Interviewer: The starting design is a 74-residue minibinder against a phage-related protein from Hyphomicrobiales.

The target sequence, possibly one domain of the protein: MPDQPEPSRQVIFVASARRDIQAMPAEVRREFGQALFEAECGGKHPHAKPLKGIEAVEVVTDFDGDTFRAVYTVKLEGFIFVLDAFQKKSTVKRKTAVVDLDRIRKRLAAAKEMHKALLKLRDAG

The starting binder: SEIIETFQKIFKRFKELGNKDYQKAKKLFEKVKNGNTSAKLMKKTFRELKKIKVDDDDIDQLLDMLEVWLRGLN

Here is the predicted structure of the unmutated complex.
Amino acid sequence: MPDQPEPSRQVIFVASARRDIQAMPAEVRREFGQALFEAECGGKHPHAKPLKGIEAVEVVTDFDGDTFRAVYTVKLEGFIFVLDAFQKKSTVKRKTAVVDLDRIRKRLAAAKEMHKALLKLRDAG
Amino acid sequence: SEIIETFQKIFKRFKELGNKDYQKAKKLFEKVKNGNTSAKLMKKTFRELKKIKVDDDDIDQLLDMLEVWLRGLN
């Protein structure tokens, strides 16, 4: 069998992000799982796009007429933090975007604190 | 220590929310605070906190951070 790349980063789900993805349709979960696996291996999912003003990327997947998004970090050495995942509602886009951005920024700050702690544990050990 | 500080922040947040389900974990934490720093007791306190169902992003993030620090214990 051909060799597969081995992950060199670890995925960590922040707050409710794992539960939110687990509640999504199976095809959406598979697509986000592929994106996260590629990020673990140092690669970039073809549909991953950087967020403006936030040190994270977004993957967008359409399924059965609905749009789903997952947001994760790529610049925190050794780790991929999944900050949020949600279904985009077409009728309240501006309000949803504002709320999502504030939550994403708060969770990014938490991910940076966890990252500091993880590096500290690695260096101590 | 960061573990003790994180536990204290979690208990403060439960109090702010008016959620009183944390009392069993608080009793275990008082043993940790009073010099019983075994990894098993700290992890037991963490597991009691994880049993409490509360939909609060601040508590979720504090529990995430606590889990990271506890990873460094055996």

How does it sit?

Designer: Every structure and outcome here comes from computation, not measurement. The binder's fourth helix lies against target helices and a strand. Its Asp57, Asp58 and Asp60 form salt bridges with the target's Arg107, Lys106 and Arg19, respectively. Gln61 and Asp64 occupy the middle. Further along, Met65, Val68 and Trp69 cover a largely hydrophobic patch around the target's Met114 and Ala117, and Arg71 hydrogen-bonds to target Gln10.

Interviewer: What does D64S do?

Designer: It is computed to be favorable and becomes the current lead. Serine keeps aspartate's hydrogen bond to the backbone of target Ala15 and rests against Val14 instead of Met114. A small, neutral side chain probably suits this partly nonpolar spot better than a charge.

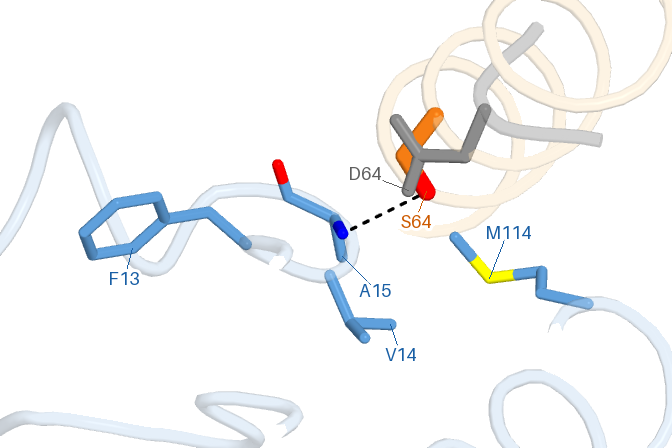
D64S near target Val14, Ala15 and Met114, with the old side chain gray, the new one orange and target residues blue. Only one of the repeated predictions is pictured each time, with dashes for its possible hydrogen bonds; the text counts only contacts that most of the models share.

Interviewer: And adding Q61F+W69K?

Designer: That variant scores below the current lead. Phe61 extends from the target's Ala110 to Val14 and Met114, while Lys69 forms a salt bridge with Glu113 but lacks tryptophan's contact with Met114. The binder shifts, and its Asp57 and Asp58 lose their salt bridges. New ones elsewhere apparently fail to compensate, though neither substitution can be blamed alone.

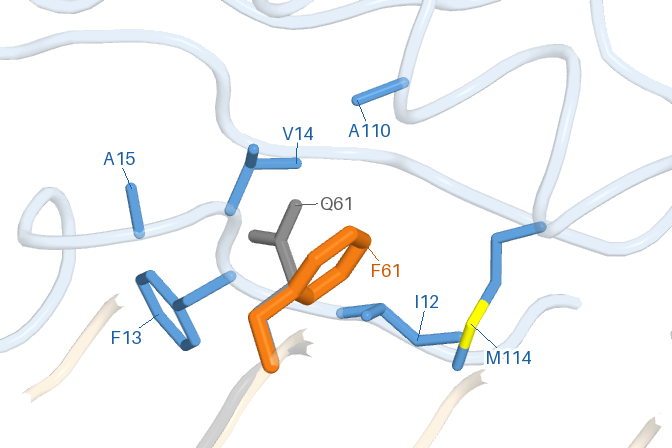
Q61F near target Val14, Ala110 and Met114, with the old binder laid onto the new pose.

Interviewer: What about W69L?

Designer: It is expected to help, and it joins D64S in the current lead. Tryptophan lies against the target's Glu113, Met114 and Ala117, whereas leucine only grazes Ala117. The binder's Ser64 also trades target Val14 for Met114. These contacts don't readily explain the gain.

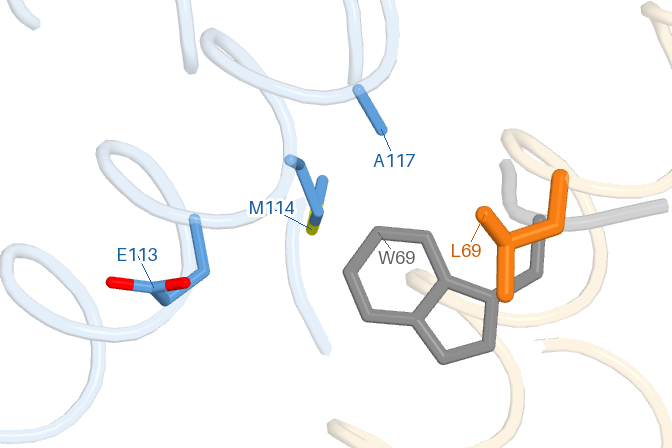
W69L beside target Glu113, Met114 and Ala117.

Interviewer: How does V68L fare?

Designer: It scores far below the current lead. Leucine meets the target's Met114 and Leu118 just as valine does, but the binder's Gln61 loses target Lys106, and Arg71 loses its hydrogen bond. The longer side chain may keep the helix from settling closely.

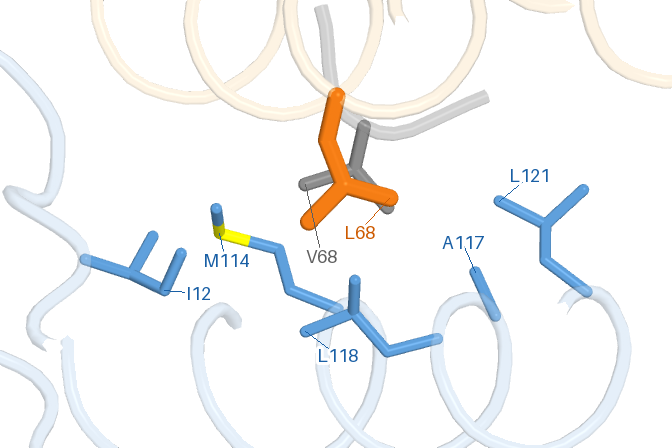
V68L among target Ile12, Met114 and Leu118.

Interviewer: And V68Y?

Designer: It is computed to be strongly unfavorable. Valine's fit against target Met114 and Leu118 gives way to a complex with no reliable arrangement. Together with leucine, this suggests little spare room here.

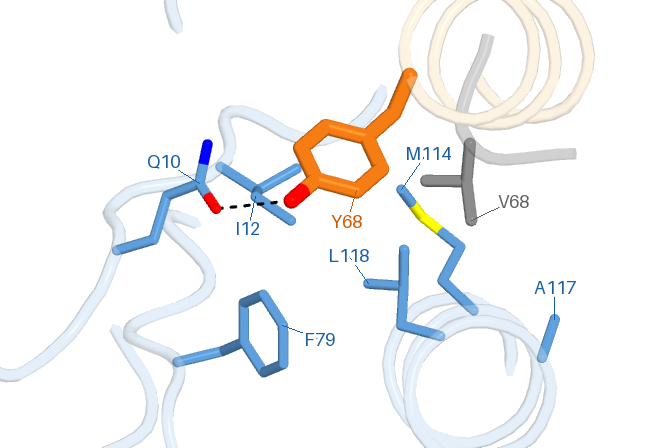
V68Y with target Ile12, Phe79, Met114 and Leu118.

Interviewer: What happens with M65K?

Designer: This substitution is expected to hurt. Methionine lies against the target's Glu113 and Met114; lysine keeps the Met114 contact and forms a salt bridge with Glu113. That pairing may not repay the cost of pulling the charges away from water.

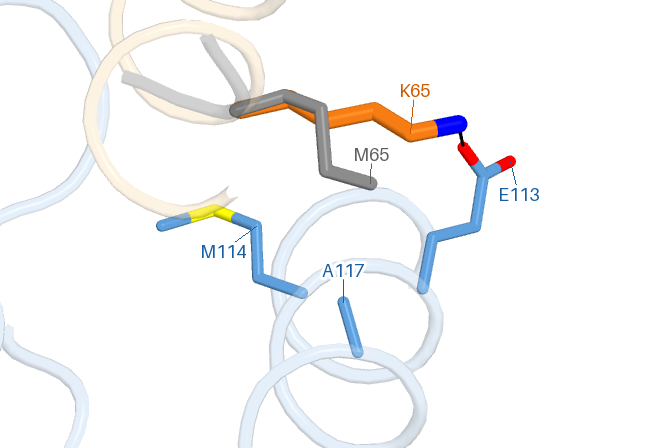
M65K beside target Glu113, Met114 and Ala117.

Interviewer: What about R71Y?

Designer: It scores about level with the current lead, so arginine stays. Tyrosine gives up the hydrogen bond to target Gln10 and finds no lasting partner. However, the backbone of the binder's Gly72 bonds to Gln10, and its Val68 and Leu73 reach target Ile12 and Leu121, possibly offsetting the loss.

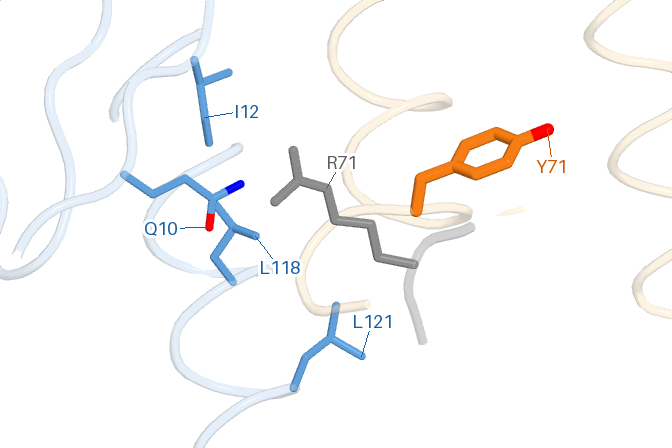
R71Y near target Gln10, Ile12, Leu118 and Leu121.

Interviewer: How does D60H+S64N compare?

Designer: It scores far below the current lead, and the binder cannot be placed with confidence. Histidine removes the acid that pairs with target Arg19, while asparagine adds bulk where serine meets the backbone of target Ala15. Either or both could be responsible.

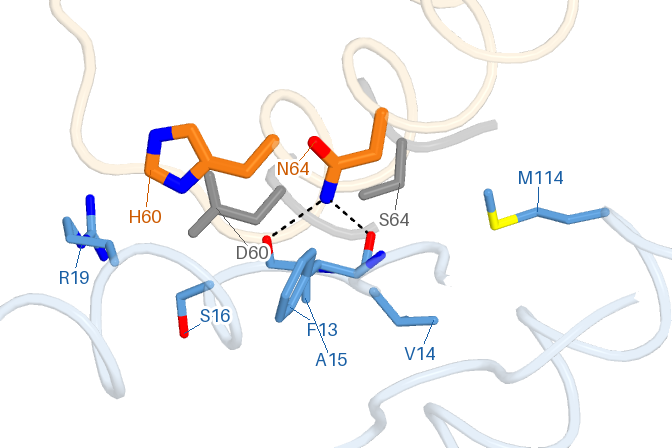
D60H+S64N near target Ala15, Arg19 and Met114.

Interviewer: And S64F?

Designer: It is expected to hurt badly, and no dependable pose emerges. Phenylalanine lacks the hydroxyl that bonds to target Ala15, and its ring is probably too large for serine's place beside target Met114.

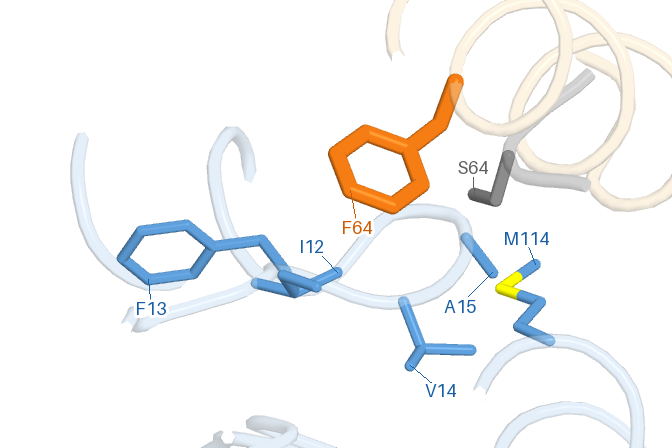
S64F among target Phe13, Val14, Ala15 and Met114.

Interviewer: What does Q61W do?

Designer: The change is computed to be highly unfavorable. Glutamine fits against the target's Lys106, Arg107 and Ala110, but with tryptophan the binder's placement is uncertain. Crowding is a plausible cause.

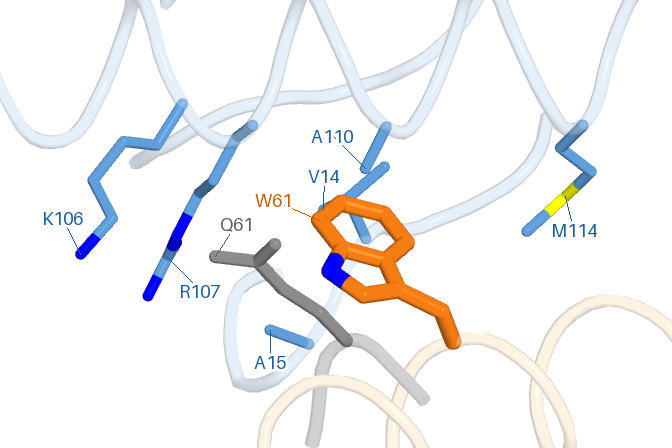
Q61W near target Lys106, Arg107 and Ala110.

Interviewer: What about R47K+M65K?

Designer: The pair scores below the current lead. Position 47, on the binder's third helix, has no stable target contact with either side chain. Lys65 again pairs with target Glu113, and the binder's Gln61 loses target Lys106. Since M65K is unfavorable alone, it is the likelier cause.

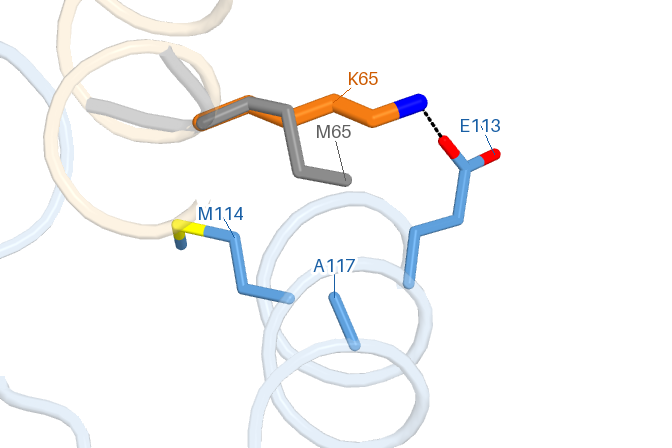
M65K with target Glu113, Met114 and Ala117.

Interviewer: And D58E?

Designer: It is computed to be roughly neutral, and aspartate stays. Glutamate loses the salt bridge to target Lys106 without settling on another partner. That particular bridge therefore seems dispensable, at least while the negative charge remains nearby.

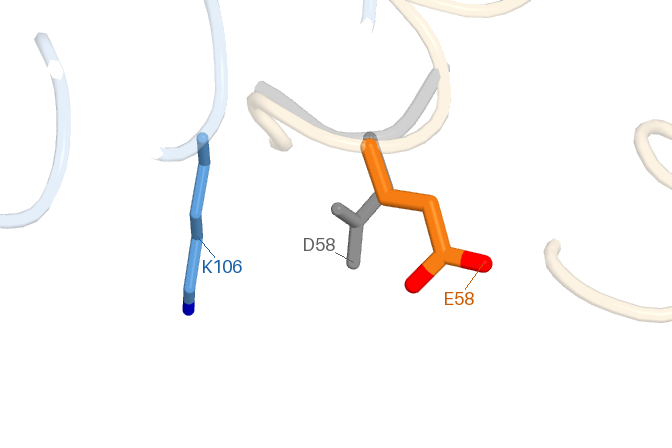
D58E beside target Lys106.

Interviewer: How does D58T+D60T fare?

Designer: It is expected to hurt greatly, with no trustworthy pose. The threonines remove the acids facing the target's Lys106 and Arg19. A poorer charge match is a reasonable explanation, but the two effects can't be separated.

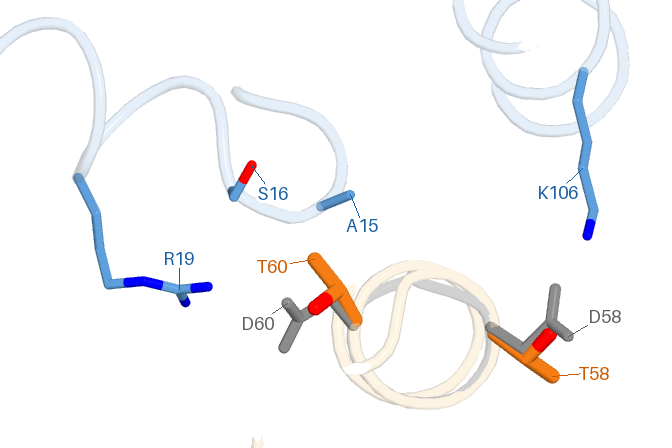
D58T+D60T near target Arg19 and Lys106, with the variant laid onto the earlier design's pose.

Interviewer: What happens with Q61D+L69Y?

Designer: This variant scores far below the current lead. Position 61 leaves the target's Lys106, Arg107 and Ala110 for Met114 and the Ala15 backbone, while position 69 moves from target Ala117 to Leu121. In this shifted pose, the binder's Ser64 bonds to target Phe13 instead of Ala15, and its Asp57 and Asp58 lose their salt bridges. The displacement may be what costs it.

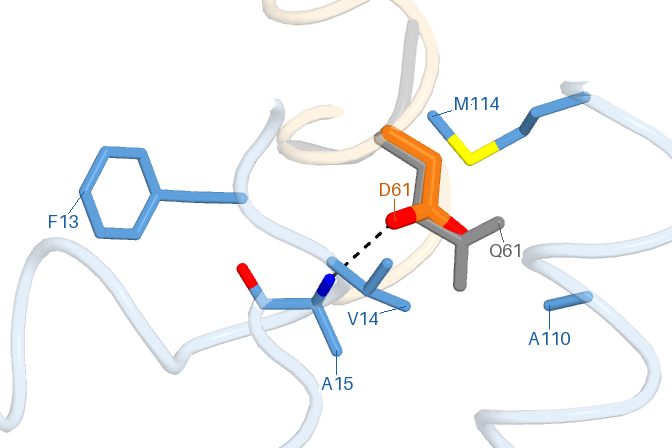
Q61D near target Ala15, Ala110 and Met114, with the old binder laid onto the new pose.

Interviewer: And D58W?

Designer: It is computed to be very unfavorable and leaves the binding arrangement unresolved. A bulky neutral ring replaces the acid paired with target Lys106. Given that glutamate is tolerated, lost charge or added bulk is a likelier cause than the missing bridge itself.

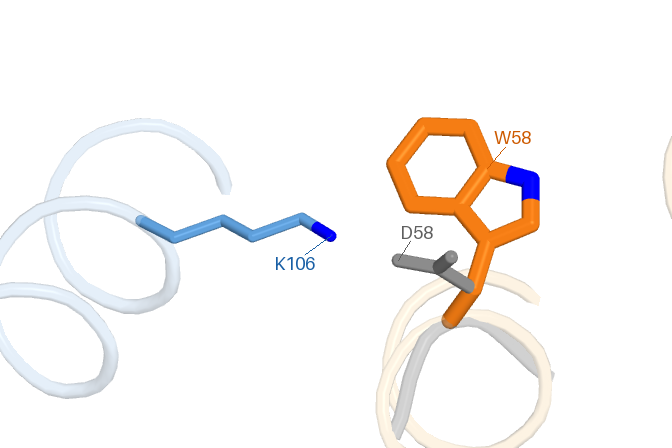
D58W beside target Lys106, with the variant laid onto the earlier design's pose.

Interviewer: What about Q61I+L69F?

Designer: It scores above the current lead and replaces it. Ile61 keeps glutamine's contacts with target Lys106 and Arg107 but leaves Ala110, which the binder's Met65 now reaches. Phe69 rests against target Ala117, where leucine only brushes it. Better hydrophobic packing may explain the gain, though neither substitution can take the credit alone.

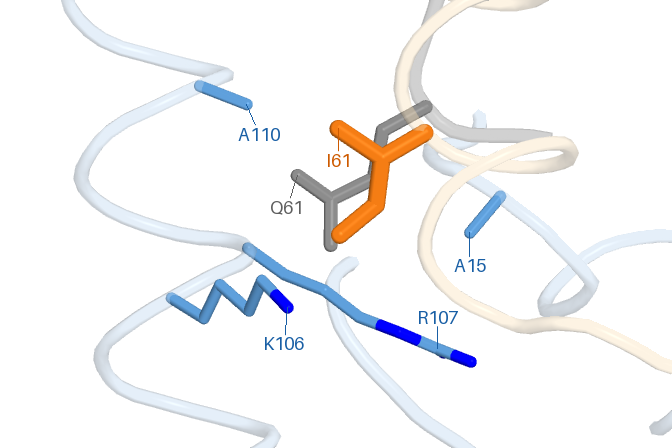
Q61I among target Ala15, Lys106, Arg107 and Ala110.

Interviewer: Which design ranks highest overall?

Designer: The one carrying Q61I+D64S+W69F relative to the start. It scores far above the starting design, and its interface is predicted with confidence.

Its sequence: SEIIETFQKIFKRFKELGNKDYQKAKKLFEKVKNGNTSAKLMKKTFRELKKIKVDDDDIDILLSMLEVFLRGLN

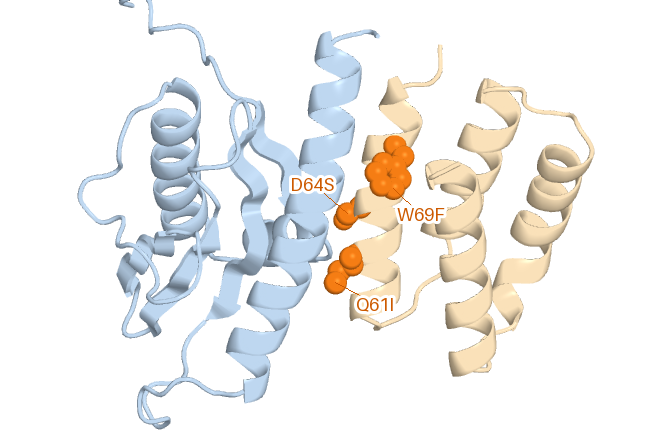
The final complex, with the target pale blue, the binder pale orange and the side chains changed by Q61I+D64S+W69F as orange spheres.

Interviewer: So what does this target want from a binder?

Designer: The predictions favor a helix with an acidic end, where positions 57, 58 and 60 face the target's Arg107, Lys106 and Arg19. In the middle, they favor a small hydrogen-bonding serine at 64 against the backbone of target Ala15, with methionine at 65 and a compact valine at 68 around target Met114. Isoleucine at 61 and phenylalanine at 69 do well together, while 71 accepts arginine or tyrosine.

They disfavor larger side chains at 64 and 68, tryptophan at 58 or 61, and lysine at 65. Combinations that strip the acidic end or shift the helix also rank lower, even when new salt bridges appear.